Client: The target is a TfoX N-terminal domain-containing protein from Pseudomonadota, with this sequence: MVAKSRKMIEGDVALSHGEELFAQLASFYATPQTEYPVERAKLFGFDCLRINGKVFAKLHNGHLVMKLPANRIEALVDSAQVSAYEHRGRVLKEWGVIESSKDIISLAEEARGFAGN

The starting nanobody has this sequence: EVQLVESGGGVVQPGGSLRLSCAASGFTFRPVGDYWYRQAAGIERELIAAIFSDGNIGYVDSVKGRFTISRDNSENTMYLQMNSLRAEDTGLYYCARETVRKRRGSPTLEWFVSWGQGTLVTVSS

Consultant: All the structures and binding effects discussed here are computed predictions, not measurements.

Client: Numbering each chain sequentially, what does K102V in the binder's CDR3 do?

Consultant: Predicted affinity is lower, so the starting design stays. The binder's Lys102 forms a salt bridge with the target's Glu19 and lies against target Val13, with a hydrogen bond between their backbones. The valine candidate has no reliable modelled placement. Valine is short and uncharged, so losing the salt bridge is a plausible cause.

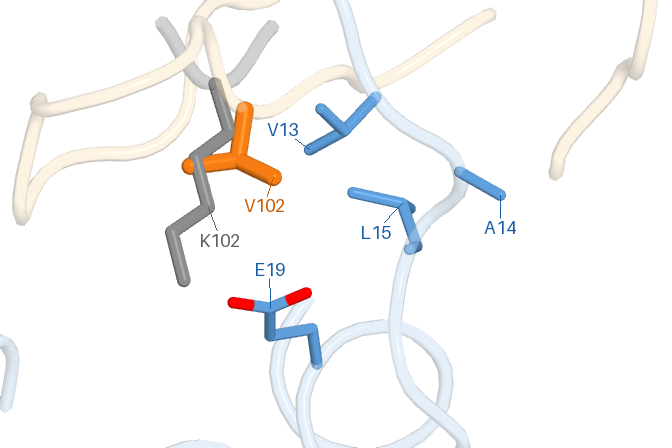
K102V is shown with the old side chain in gray, the new one in orange, and target Val13, Ala14, Leu15 and Glu19 in blue. In every panel, a dashed line is a polar contact in that particular model; some don't hold up in repeat predictions, and the text doesn't count them.

Client: What about L109D, further along that loop?

Consultant: It comes out behind in the prediction and is dropped. Binder Leu109 rests against the target's Glu19, Asp47 and Leu59, while its backbone hydrogen-bonds to Lys42 and Asp47. Where the candidate sits is uncertain, but aspartate would probably replace a hydrophobic contact with a negative charge beside acidic residues.

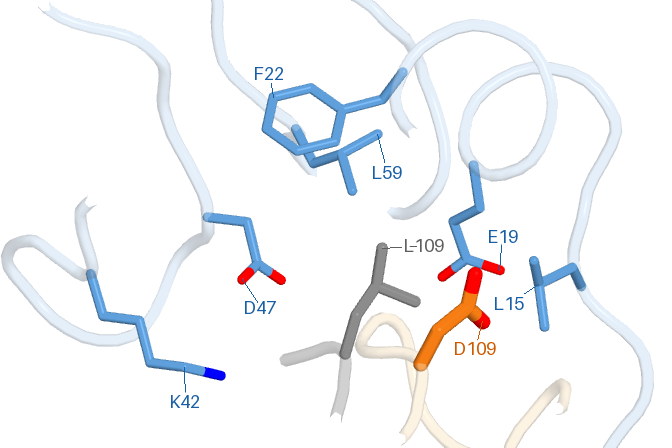
L109D is laid onto the earlier design's pose, near target Leu15, Glu19, Phe22, Lys42, Asp47 and Leu59.

Client: And G26Y in CDR1 together with L109V?

Consultant: Computed binding goes down, and neither change is kept. Binder Gly26 has no lasting contact with the target, and the new complex is too uncertain to read. Valine may be too short to fill leucine's place by target Leu59, although the tyrosine could also contribute.

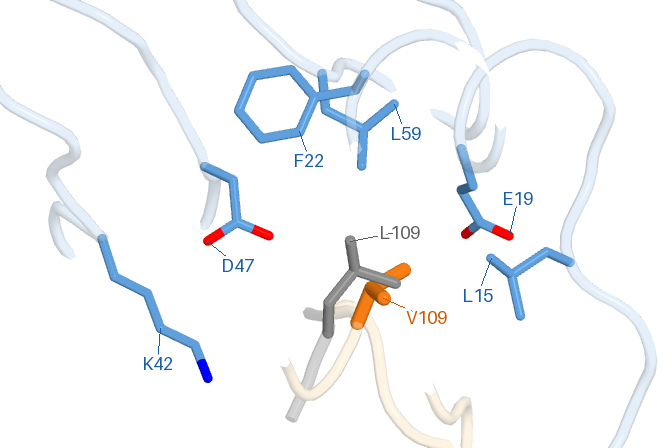
L109V appears with target Leu15, Glu19, Phe22, Lys42, Asp47 and Leu59.

Client: How does L109Y fare alone?

Consultant: The calculation disfavors it, leaving the start as the best design so far. No dependable arrangement emerges to show the tyrosine's contacts. My inference is that a bulky ring with a polar tip fits less well than leucine among target Glu19, Asp47 and Leu59.

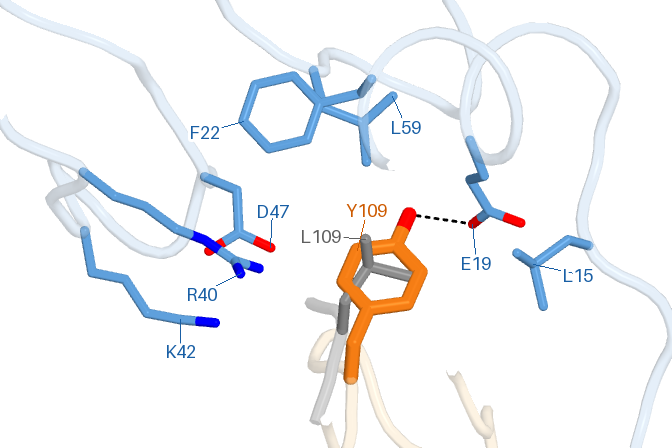
L109Y is drawn among target residues including Glu19, Arg40, Asp47 and Leu59.

Client: What happens with E98F and T108Y, both in CDR3?

Consultant: Predicted affinity is higher, and this becomes the best design so far. Binder Glu98 gives up a salt bridge with target Arg40, and Phe98 instead lies on Ser27 and Ala30, small residues of a target helix that leave room for a ring. Binder Tyr108 keeps threonine's packing against target Lys42, Gly45, Phe46 and Asp47, without its hydrogen bond to Lys42.

The binder also shifts, bringing its Val32, Tyr37 and Leu47 against target Gln24, Thr31 and Phe28 respectively, while its Leu109 loses some contact with target Lys42 and Asp47. Broader packing may explain the gain, but neither change can take the credit alone.

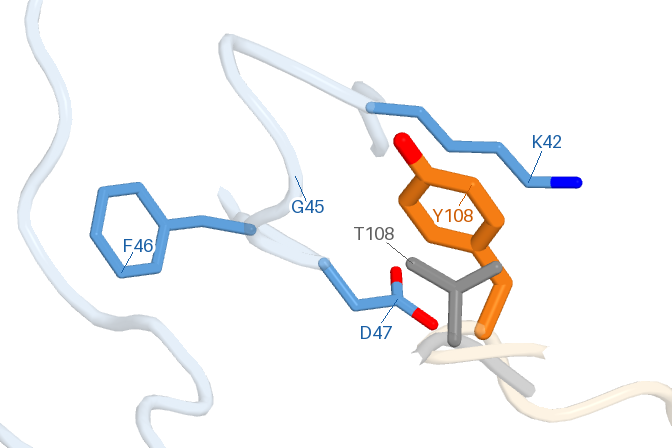
T108Y is shown beside target Lys42, Gly45, Phe46 and Asp47.

Client: Building on that, what does F52I in CDR2 do?

Consultant: This candidate falls behind in the prediction, so Phe52 stays. The binder's ring sits against target Gln24, Phe28 and Ile105, whereas isoleucine only grazes Gln24, Ser27 and Ile105. The recently gained contacts of binder Val32 and Tyr37 also disappear, though others form. This partly hydrophobic patch seems to need the ring's reach and broad face.

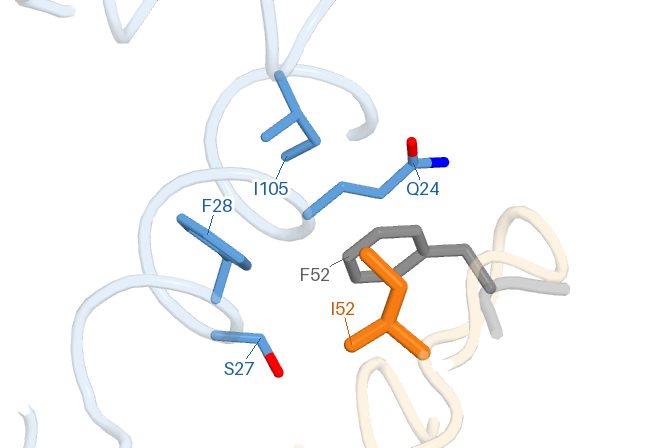
F52I appears with target Gln24, Ser27, Phe28 and Ile105.

Client: What about K102R?

Consultant: Computed binding is about the same, and lysine is retained. Arginine preserves the salt bridge to target Glu19, along with the packing and backbone hydrogen bond at target Val13. Taken with the valine result, this suggests that a long, positively charged side chain is what counts here.

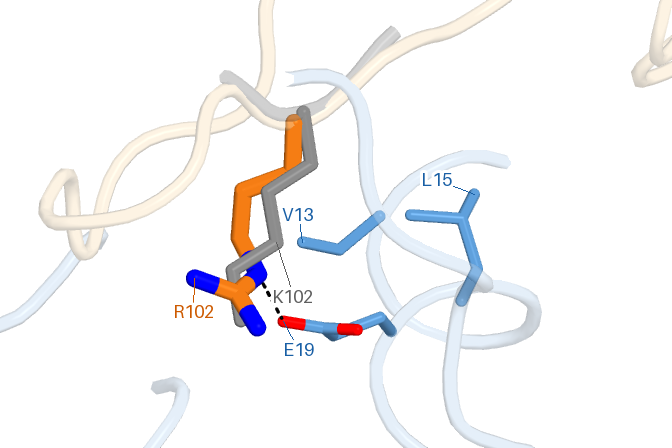
K102R is drawn with target Val13, Leu15 and Glu19.

Client: And Y108I?

Consultant: The prediction is essentially level, so Tyr108 remains in the binder. Isoleucine touches target Lys42 but gives up tyrosine's contacts with Gly45, Phe46 and Asp47. That wider coverage apparently adds little, a reminder that a visible contact need not be an important one.

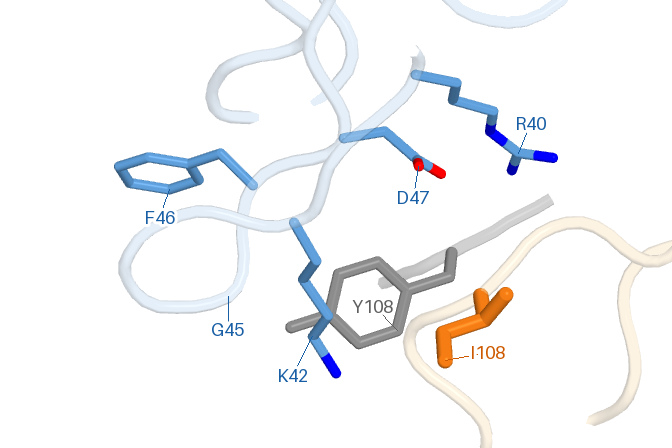
Y108I is shown near target Arg40, Lys42, Gly45, Phe46 and Asp47.

Client: How does F98L compare?

Consultant: Predicted affinity hardly moves, and the change is not carried forward. Leucine merely brushes target Ser27, where phenylalanine covers Ser27 and Ala30. Binder Asn56 gains contact with target Ile104, while binder Tyr108 and Leu109 lose some of theirs. An aromatic ring does not seem essential at 98, and the contacts don't settle why the earlier paired change helps.

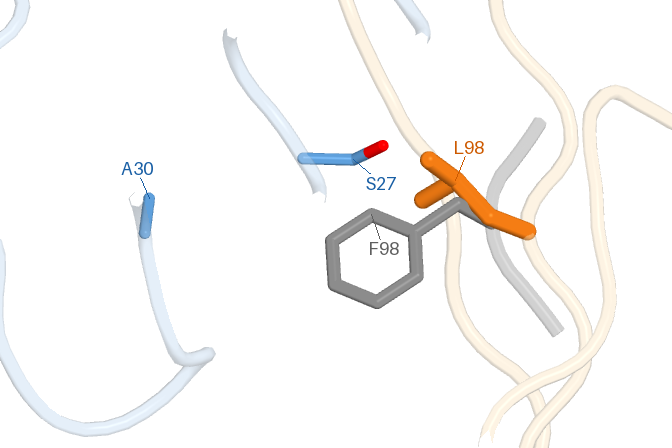
F98L appears beside target Ser27 and Ala30.

Client: What does I57L in CDR2 give?

Consultant: It ties with the best design so far in the calculation and is set aside. Either side chain makes only glancing contact with target Ile105, so rearranging its branches probably alters little at the interface.

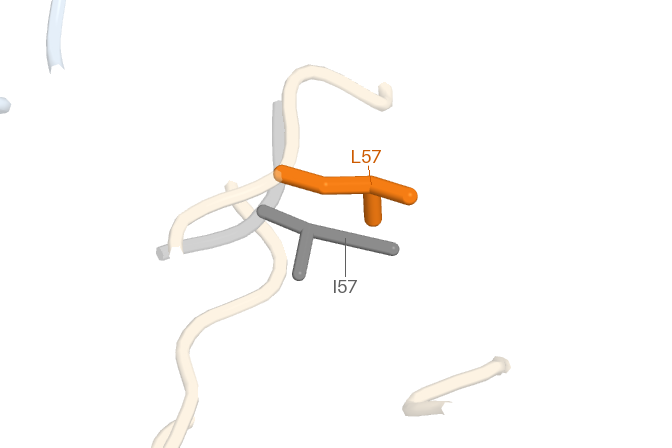
I57L is shown with no target residue close enough to be drawn.

Client: And R30F in CDR1?

Consultant: Computed binding holds steady, and the binder keeps Arg30. Arginine hydrogen-bonds to the backbone of target Val13 and leans on Leu15. Phenylalanine loses that bond but lies against target Arg6, Leu15 and Glu20, and the binder's framework picks up target Val2. Added packing may offset the lost polar contact.

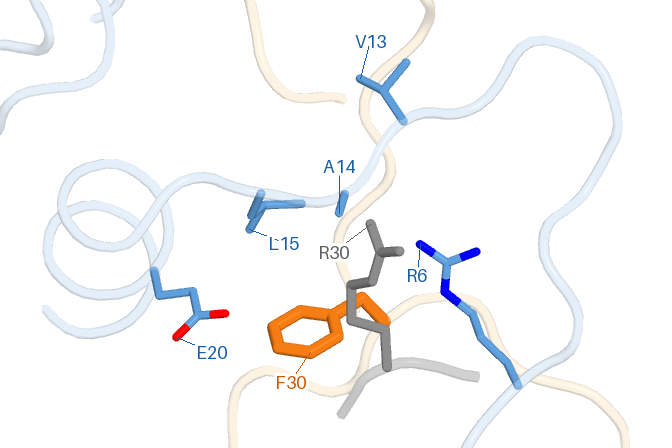
R30F is drawn with target Arg6, Val13, Ala14, Leu15 and Glu20.

Client: What about G58N in CDR2 combined with W111Y in CDR3?

Consultant: Predicted affinity is about unchanged, so neither is adopted. Binder Gly58 scarcely reaches target Phe28, whereas asparagine hydrogen-bonds to the backbone of target Ser101, Ile104 and Ile105. Binder Tyr111 keeps tryptophan's contacts with target Ala26 and Arg40 and adds Ala23. Elsewhere, binder Asp54 and Asn56 lose hydrogen bonds to target Gln24. New hydrogen bonds must repay the cost of displacing water, so they may bring little, though the effects of these changes can't be separated.

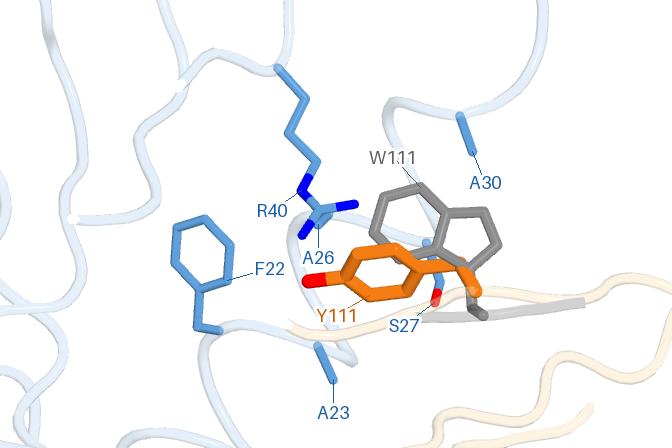
W111Y appears with target Phe22, Ala23, Ala26, Ser27, Ala30 and Arg40.

Client: How do D54A and L109F do together?

Consultant: The pair is disfavored by the calculation and discarded. In the binder's CDR2, alanine cannot make Asp54's hydrogen bond to target Gln24. Binder Phe109 adds target Leu15 and Phe22 to leucine's packing partners, but its backbone loses the hydrogen bond to target Asp47. The ring may nudge the loop out of place, although either change could be responsible.

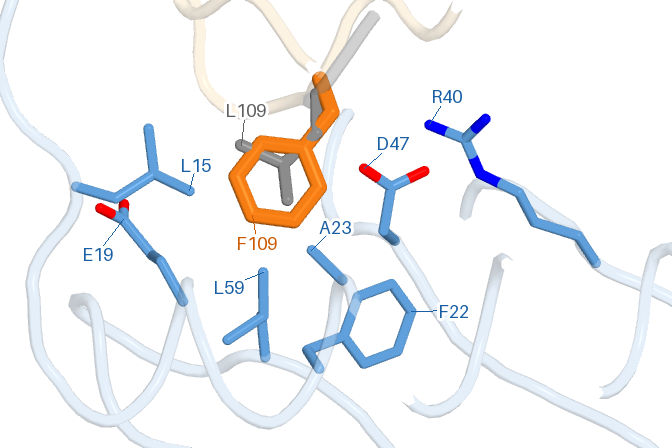
L109F is shown among target residues including Leu15, Glu19, Phe22, Asp47 and Leu59.

Client: What does F29Y in CDR1 do?

Consultant: Computed binding goes up, making this the best design so far. Binder Phe29 simply rests on target Asp12. Tyrosine hydrogen-bonds to Asp12 and to the backbone of Ile9, and lies against Met8 and Ile9 in the same target loop. Its hydroxyl probably suits this stretch because polar partners are close at hand.

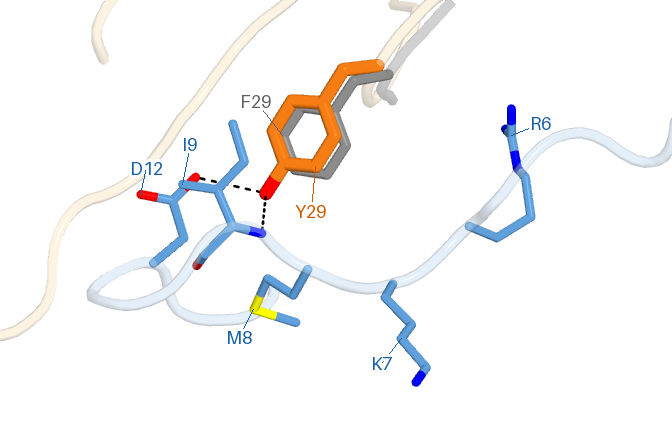
F29Y is drawn with target Arg6, Lys7, Met8, Ile9 and Asp12.

Client: And W111I on that design?

Consultant: It comes out ahead in the prediction and is carried forward. Binder Trp111 lies against target Ala26 and Arg40, while isoleucine sits on Ala23. Binder Arg30 gains a salt bridge with target Glu20, and binder Tyr35 gains packing and a hydrogen bond at target Phe28. A smaller side chain may let the binder settle better along the helix. The hydrogen bonds of binder Tyr29 vanish, however, so they are evidently not indispensable.

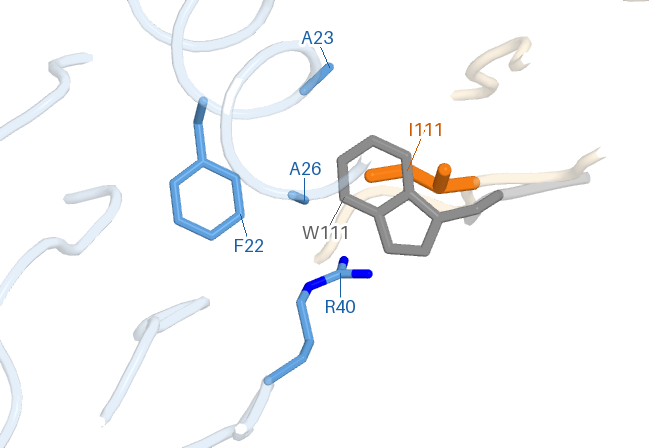
W111I appears beside target Phe22, Ala23, Ala26 and Arg40.

Client: What about G58V?

Consultant: The calculation favors it, and it joins the best design so far. Binder Gly58 makes no consistent contact here, whereas valine reaches target Ile105, and binder Asp54 gains a hydrogen bond to target Ser101. A compact hydrophobic group plausibly fills a gap beside the isoleucine.

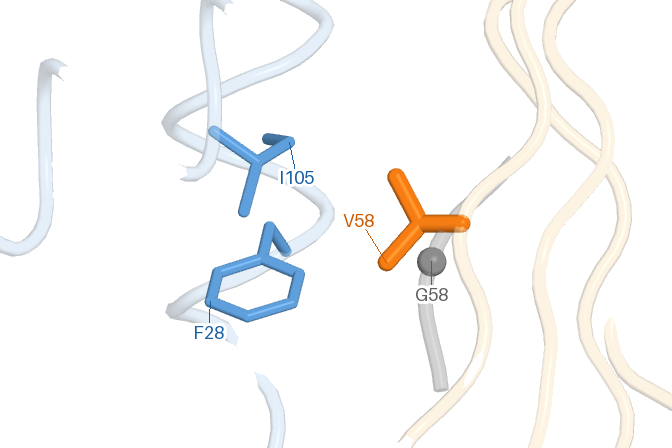
G58V is shown with target Phe28 and Ile105.

Client: How does Y35L in CDR1 fare alongside L109Y?

Consultant: Predicted affinity is lower, so both are left out. Binder Tyr35 packs against target Ser27 and Phe28 and hydrogen-bonds to Ser27 and the Phe28 backbone, while leucine only skims Ser27. Binder Tyr109 keeps leucine's packing partners and bonds to the backbone of target Glu19 and Ala23, but loses the bond to Asp47. Since L109Y alone is disfavored in the starting design, the loss can't be pinned on position 35.

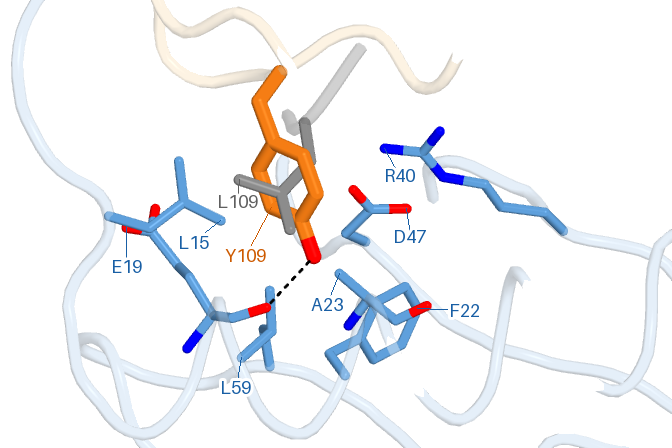
L109Y is drawn among target residues including Leu15, Glu19, Ala23, Asp47 and Leu59.

Client: And G26Q with R101F?

Consultant: Computed binding stays much the same, and neither is taken up. Binder position 26 has no stable contact as glycine or glutamine. In CDR3, Phe101 replaces arginine's salt bridge to target Asp12 with packing on Gly11 and Asp12. Meanwhile, binder Arg30 switches its salt bridge from target Glu20 to Asp12, which may compensate.

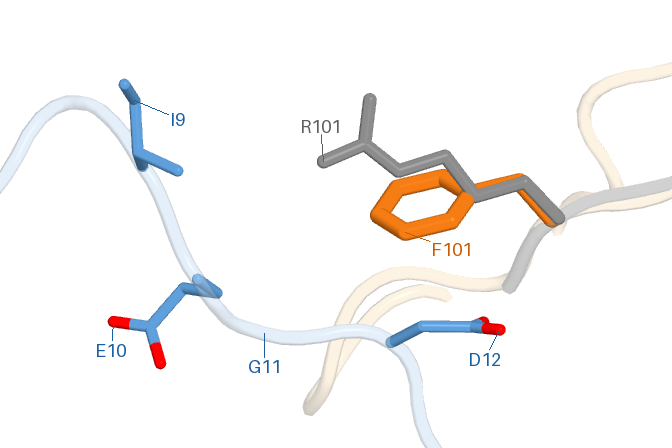
R101F appears with target Ile9, Glu10, Gly11 and Asp12.

Client: Which design is best overall?

Consultant: The one carrying F29Y, G58V, E98F, T108Y and W111I. Its predicted affinity is far higher than the start's, and its interface is modelled with confidence. Its sequence is: EVQLVESGGGVVQPGGSLRLSCAASGFTYRPVGDYWYRQAAGIERELIAAIFSDGNIVYVDSVKGRFTISRDNSENTMYLQMNSLRAEDTGLYYCARFTVRKRRGSPYLEIFVSWGQGTLVTVSS

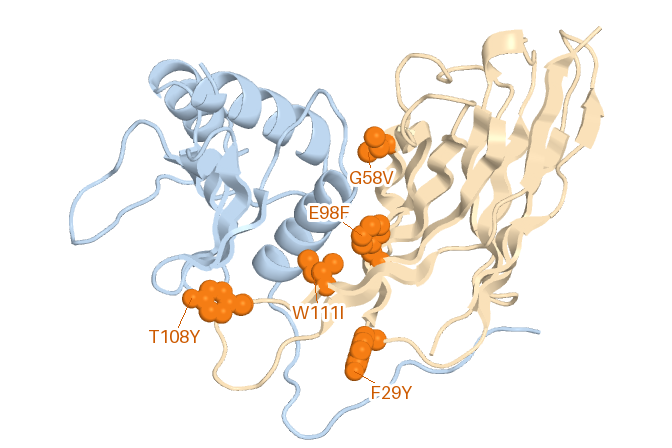
The whole final complex is shown with the target in pale blue, the binder in pale orange and the side chains that differ from the start as orange spheres.

Client: So what does this target want from a binder?

Consultant: The predictions favor a CDR3 that pairs its backbone with the target loop at Gly11 and Val13 and offers lysine or arginine at 102 to target Glu19. At binder 109 they favor leucine, nestled among target Leu15, Glu19, Ala23 and Leu59. Every candidate replacing it falls behind, although only aspartate and tyrosine are tested alone.

Along the target's helices, they favor well-sized hydrophobic side chains on the binder: phenylalanine at 52 and valine at 58 against target Ile105, and isoleucine rather than tryptophan at 111 against target Ala23. Tyrosine is preferred to phenylalanine at binder 29, near target Ile9. Phenylalanine at 98 and tyrosine at 108 help as a pair, yet leucine at 98 or isoleucine at 108 serves about as well. Binder positions 30, 57 and 101 tolerate the changes tried.

The predictions argue against valine at 102, isoleucine at 52, and an acidic or aromatic residue at 109. Binder Tyr35 and Asp54 are also sensible to keep for their hydrogen bonds, though that evidence comes only from paired changes.